Engineer: The target is a nuclear transport factor 2 family protein from Sphingomonas: MHRIPAALLILTPLIPVAAQTPTVPDLAELRGAADAFRIAQERGDKAELERLLAPDFLFVRASGRVGDRREFIDGFTAPGIKLDPIRVSDPLLIRVSAEVAIVGGEAWLRGTQNGAALAQHYRFNDTFARRGGRWQVVYTQITPLPL

The starting nanobody is: QVQLVETGGGLVQPGGSLRLSCTASGFPFNLYAMNWVRQAPGKGLEWLSGILAGVNITYYADSVKGRFTISRDNAKNTLYLQMNSLQPDDTAVYFCAKSASDFFDFVGRIEGLDYWGQGTQVTVSS

In silico complex, binder last:
Amino acid sequence: MHRIPAALLILTPLIPVAAQTPTVPDLAELRGAADAFRIAQERGDKAELERLLAPDFLFVRASGRVGDRREFIDGFTAPGIKLDPIRVSDPLLIRVSAEVAIVGGEAWLRGTQNGAALAQHYRFNDTFARRGGRWQVVYTQITPLPL
Amino acid sequence: QVQLVETGGGLVQPGGSLRLSCTASGFPFNLYAMNWVRQAPGKGLEWLSGILAGVNITYYADSVKGRFTISRDNAKNTLYLQMNSLQPDDTAVYFCAKSASDFFDFVGRIEGLDYWGQGTQVTVSS
Repeated sequence: MHRIPAALLILTPLIPVAAQTPTVPDLAELRGAADAFRIAQERGDKAELERLLAPDFLFVRASGRVGDRREFIDGFTAPGIKLDPIRVSDPLLIRVSAEVAIVGGEAWLRGTQNGAALAQHYRFNDTFARRGGRWQVVYTQITPLPL
Repeated sequence: QVQLVETGGGLVQPGGSLRLSCTASGFPFNLYAMNWVRQAPGKGLEWLSGILAGVNITYYADSVKGRFTISRDNAKNTLYLQMNSLQPDDTAVYFCAKSASDFFDFVGRIEGLDYWGQGTQVTVSS
């Protein structure tokens, strides 16, 4: 009478695969990088944008056009731009998996360029990669929303 | 020198259709969002429709949604407005206008439009 041995169900302990909550330092660094990226855009801060943007950074405009790192920096640092502080939704939509993070939300951008009004309302997705011990922006995309 | 020239206005009966054109020169047309705005007699400016650069993403004011269609031909530097089911309160001067920024490519704000055409009259009357 050969019973299949109830052999070796290795009962690994049930480790909950809860969504791993990032440690406090990881979230603080990521939020700091996200804030710095927003502020660098507000101020047209070329040096800070160059520090935060990965060398391989790409972005998708509201028009659906894909641009590169140079185009993004040139756009925010163009002469005659004056931006108000960019208002963002709270809470932000944050996903972290190992060395990649997504920071999303809604944003309200206002200001002027050479006296003409700028106003945008959009949903954004900023993708960060942790490289060389710091978070860099590798990708951003916006979906335009009604003002 | 930036120039926008509207054509295609005229007199039409209620329920009729017109197609407006706007020929652009003096700037890289394909990089800028473009807009239609109207001014009815004795009224302020009303933004009607906009189209983003690069793709056919379009926006409409509620007053014209479903009746008007914006389009563009970047090879001809020309913006279009197809107007259907016209009513007497569509009577206005219609303006083509360029968004001020080639980077911040939104539409829907009159204050963000830096160059305007001379306008073309549309009259809807019995």

How does it sit?

Analyst: Its CDR3 loop sets F103 and F104 against a largely hydrophobic part of the target, while CDR2 rests on the target's A62–S63 loop and P144. Numbering is sequential along each chain, without an antibody scheme. Every structure and outcome here is a computed prediction, with no laboratory measurement behind it.

Engineer: Binder A100 grazes target A116, S101 hydrogen-bonds to target Q113, and E111 pairs backbones with target A117. Gain, loss or no change from A100→L, S101→N and E111→G?

Analyst: A predicted loss against the reference, meaning the best design so far. The mutant has no reliable pose, and the three effects can't be separated.

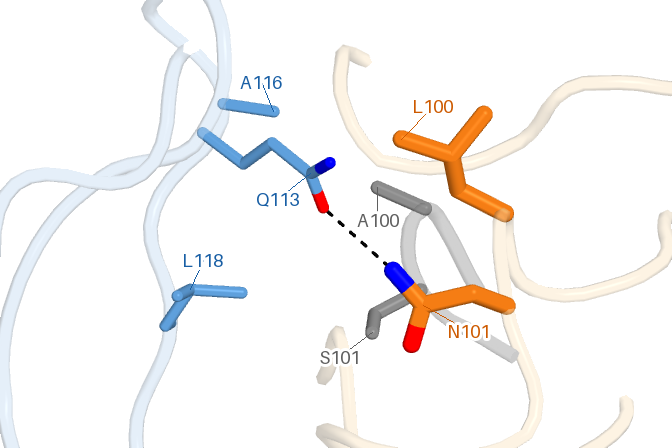
S101→N and A100→L near target Q113, A116 and L118, with old side chains gray, new ones orange and target residues blue. Each close-up shows one of several predicted models, with close polar atoms joined by dashes; the description keeps to bonds found in a majority of the models.

Engineer: Binder F103 nestles against target F59, F72, G75 and F76, G112 brushes target A117, and S101 bonds to target Q113. Judge S101→V, F103→Y and G112→R: does binding drop?

Analyst: Yes, predicted binding drops sharply, and placement is uncertain. Tyrosine's hydroxyl may be costly to bury among phenylalanines, though either other mutation could contribute.

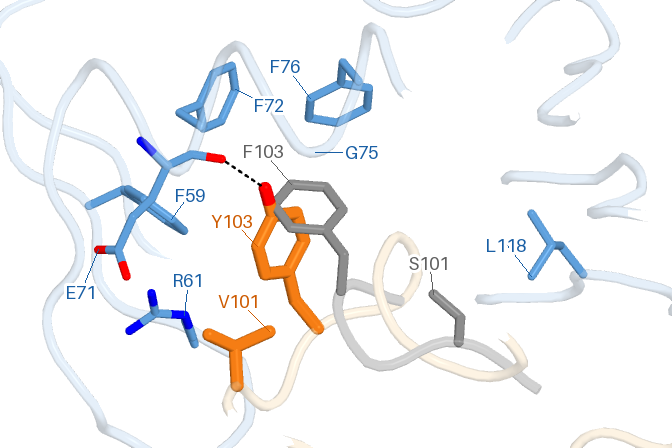
F103→Y and S101→V with target F59, F72, F76 and L118.

Engineer: Binder D105 hydrogen-bonds to target S63, and N30 has no lasting contact. Are N30→S and D105→P, with S101→N beside target Q113, bad news?

Analyst: Yes, modelled binding suffers, with no convincing pose. Proline removes the hydrogen-bonding side chain and constrains the backbone, which may be part of the cost.

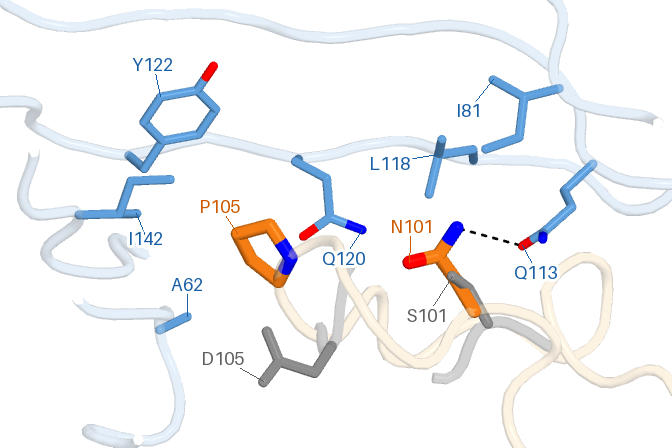
D105→P and S101→N with target A62, Q113 and Q120.

Engineer: Binder I57 skims target A62, while F106 touches target A62, A119, Q120, Y122 and P144. What's the expected outcome of I57→Y with F106→Y?

Analyst: Likely comparable to the reference, so neither is kept. Y57 reaches target P144, and Y106 lies against target L118 instead. Gains and losses may cancel.

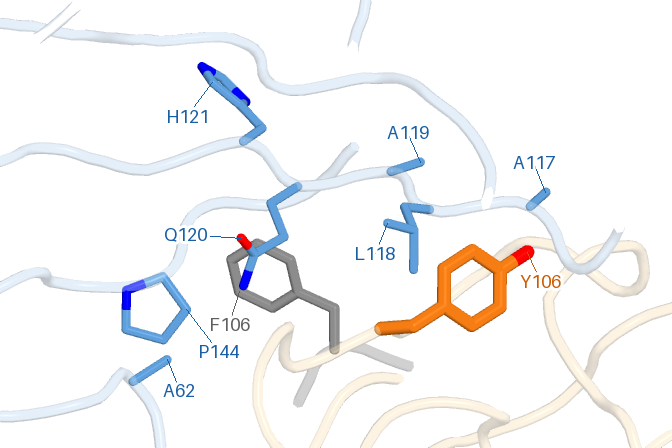
F106→Y with target A62, L118, A119, Q120 and P144.

Engineer: Binder F103 sits among target F59, F72, G75 and F76. Is F103→T alone expected to enhance or reduce affinity?

Analyst: It's expected to reduce it greatly, leaving no dependable pose. Small, polar threonine probably can't replace a ring's packing against those aromatic side chains.

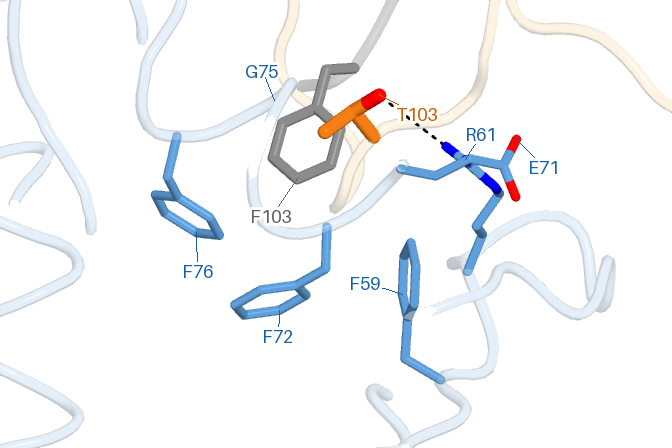
F103→T with target F59, F72, G75 and F76.

Engineer: Binder G54 lightly touches target S63 and R65. Would you expect G54→Y, plus F103→L at that same aromatic patch, to loosen the hold?

Analyst: Yes, the predicted hold loosens greatly, and the pose is unresolved. Leucine is hydrophobic but may fit worse than a flat ring; tyrosine might also crowd CDR2.

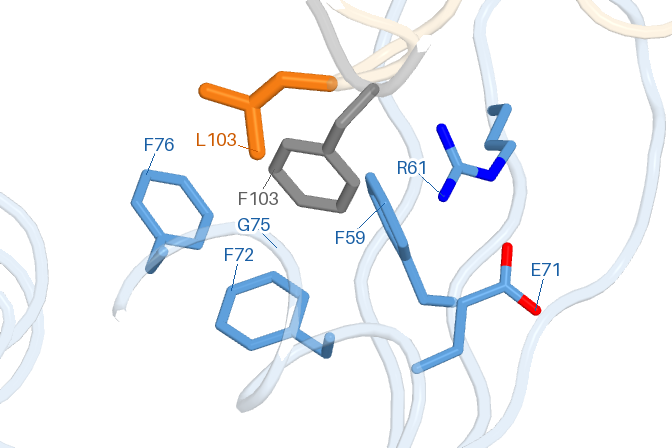
F103→L with target F59, F72, G75 and F76.

Engineer: Binder V55 and D105 both contact target S63, and E111 pairs with target A117. Gain, loss or no change from V55→G, D105→P and E111→G?

Analyst: A computed loss. G55 has no stable contact, and P105 only grazes target A62 and Q120, so losing the S63 interactions is a plausible cause. G111 keeps the backbone bond, which needs no side chain.

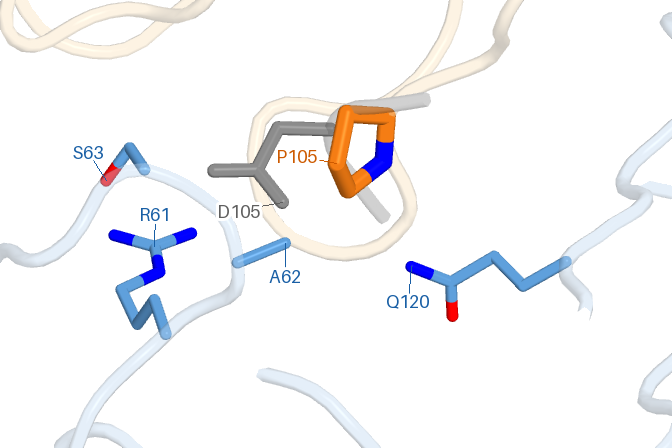
D105→P with target R61, A62, S63 and Q120.

Engineer: Judge V55→G with S101→N, where the binder meets target S63 and Q113 respectively: does binding drop?

Analyst: Yes, steeply in the prediction, with no trustworthy pose. Disturbing contacts on two loops at once may be responsible. The starting design remains the reference.

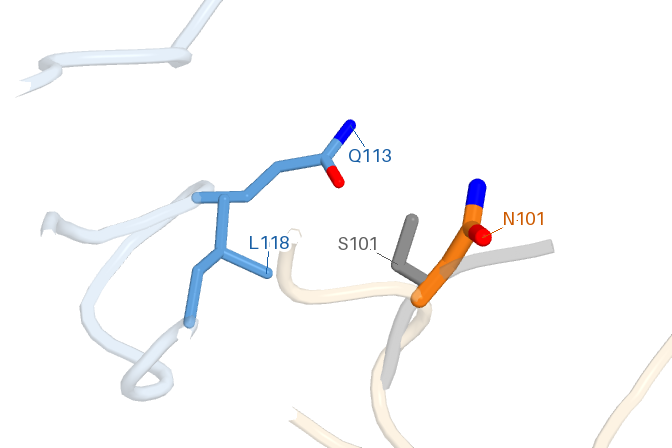
S101→N laid onto the reference pose, with target Q113 and L118.

Engineer: Binder R109 leans on target A119 and L147, close to target R110. Is R109→T bad news?

Analyst: No, good news: predicted binding rises greatly, and this becomes the reference. T109 only brushes target L147, but binder D105 gains packing on target S63 and a backbone bond to Q120. Binder F106 reaches target L118, while V55 loses its packing against target S63. Removing repulsion between the arginines probably lets CDR3 settle.

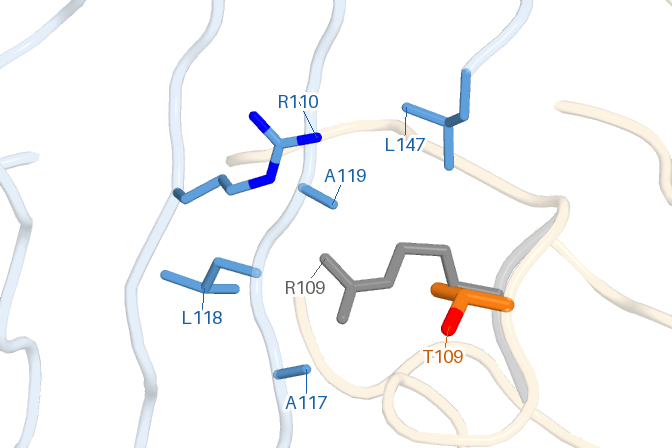
R109→T with target R110, A119 and L147.

Engineer: Besides its aromatic contacts, binder F103 now has a backbone bond to target R61, and G112 skims target A117. What's expected from F103→G with G112→E?

Analyst: Likely severely impaired relative to the reference, with no clear placement. Losing the ring probably empties the aromatic patch, though glutamate's share is unknown.

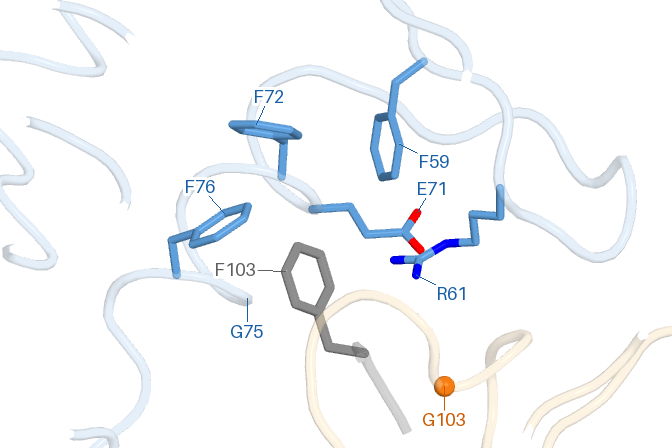
F103→G with target F59, R61, F72 and F76.

Engineer: Binder L31 just reaches target R65. Is L31→Y expected to enhance or reduce affinity?

Analyst: It's expected to reduce it greatly. Y31 lies against target R65, and binder F104 gains a backbone bond to target Q120, while V55 loses contact with target G64. These contacts don't explain so large a loss.

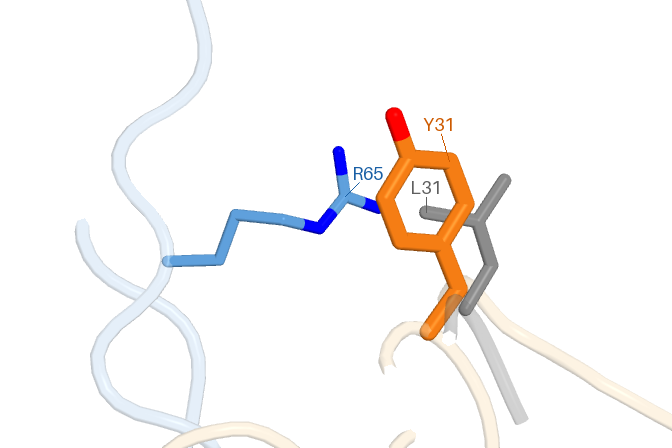
L31→Y with target R65.

Engineer: Binder D105 now forms a salt bridge with target R61 and hydrogen bonds with target S63 and Q120. Would D105→S loosen the hold, combined with L31→Y by target R65 and S101→N by target Q113?

Analyst: No, the modelled hold tightens, and all three join the reference. The pose shifts: S105 pairs backbones with target A119 and keeps the Q120 bond, Y31 meets target S63 and R65, and N101 only grazes target Q113. Binder A53 takes over from L52 at target S63, while V55 and I57 reach target P144. The shift may explain why Y31 is now tolerated, but no single mutation can take the credit.

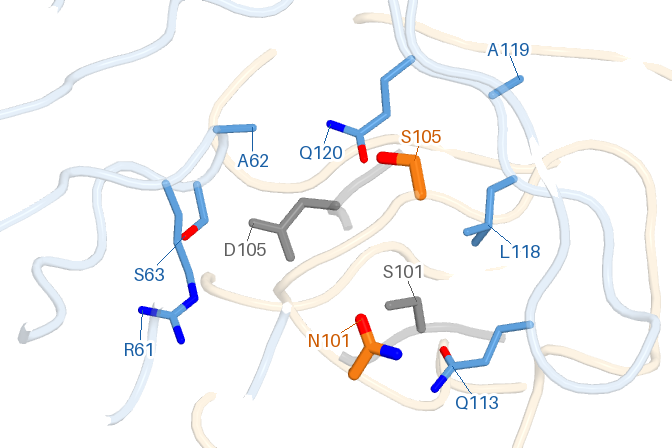
D105→S and S101→N with target R61, S63, Q113, A119 and Q120.

Engineer: Binder F104 rests against target F76, I81, L109 and L118, and Y31 and S105 sit as you describe. Gain, loss or no change from Y31→F, F104→P and S105→G?

Analyst: A large predicted loss, without a credible pose. Proline followed by glycine may both strip hydrophobic packing and reshape the loop. The missing tyrosine hydroxyl could matter too.

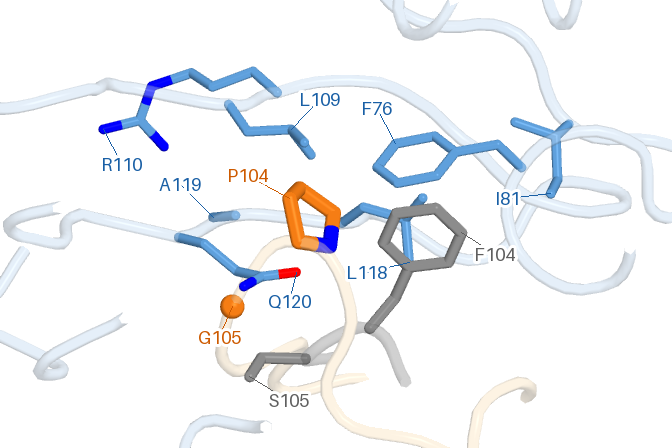
F104→P and S105→G laid onto the reference pose, with target F76, I81, L109, L118 and Q120.

Engineer: Neither S99 nor A100 of the binder consistently touches the target now. Judge S99→E with A100→L: does binding drop?

Analyst: No, it climbs in the prediction, and both are kept. E99 makes no lasting contact, and L100 merely brushes target Q113. Binder T109 gains packing on target A116 and A117 and a hydrogen bond to A117's backbone, while binder V107 leaves target L147. The benefit is probably indirect, through loop shape.

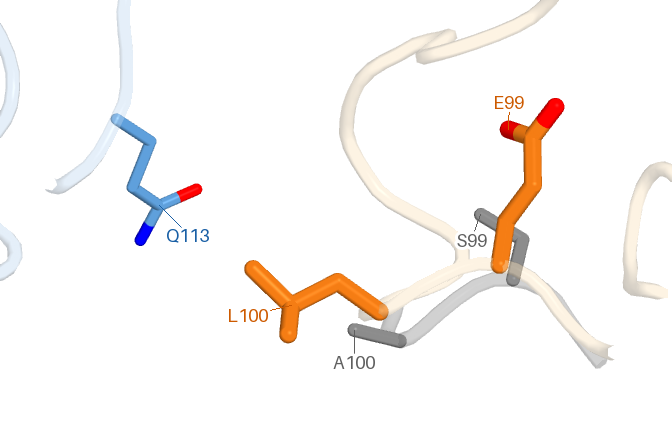
A100→L and S99→E with target Q113.

Engineer: Binder Y31 rests on target S63 and R65, and S105 bonds to target A119 and Q120. Would you expect Y31→L with S105→G to loosen the hold?

Analyst: Yes, the computed hold loosens greatly, with no reliable pose. Glycine can make the same backbone bonds, but its flexibility may destabilize them, and leucine may pack less well in the shifted pose.

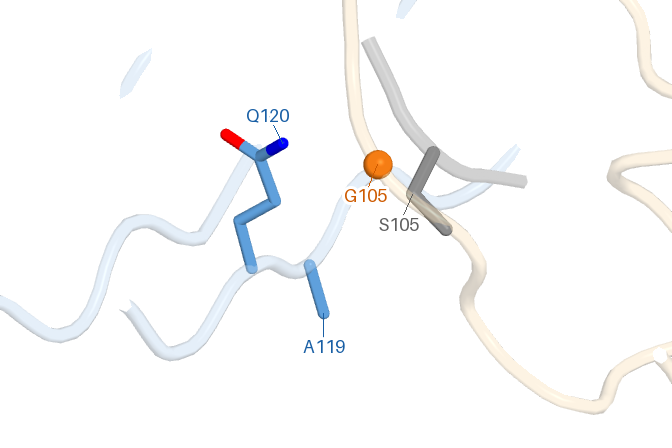
S105→G with target A119 and Q120.

Engineer: Which design comes out best?

Analyst: The one carrying L31→Y, S99→E, A100→L, S101→N, D105→S and R109→T. It is predicted to bind far better than the start, with a confidently modelled interface.

Its sequence is: QVQLVETGGGLVQPGGSLRLSCTASGFPFNYYAMNWVRQAPGKGLEWLSGILAGVNITYYADSVKGRFTISRDNAKNTLYLQMNSLQPDDTAVYFCAKELNDFFSFVGTIEGLDYWGQGTQVTVSS

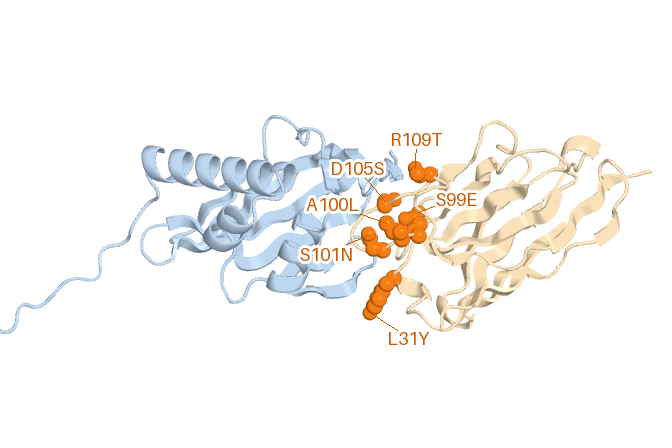
The final complex, with the target pale blue, the binder pale orange and side chains differing from the start as orange spheres.

Engineer: What does this target want from a binder?

Analyst: The predictions favor a hydrophobic CDR3 core: phenylalanine at 103 against target F59, F72 and F76, and another at 104 against target F76, I81, L109 and L118. The evidence is firmer for 103, where a lone mutation isolates the effect.

Around that core, binder D102 offers an acidic partner to target R61 and R65, although it is never varied. Small, polar S105 and T109 hydrogen-bond along the target's A117–Q120 strand, with binder F106 packed alongside. Binder Y31 covers target S63 and R65, while hydrophobic V55 and I57 and aromatic Y59 line the target's P144–L147 tail.

The predictions favor uncharged threonine over arginine at binder 109, near target R110. They disfavor replacing either core phenylalanine, and every combination with proline or glycine at 105 fares worse. Tyrosine at 31 is favored only in combination, so its mutation is best judged together with those at 101 and 105.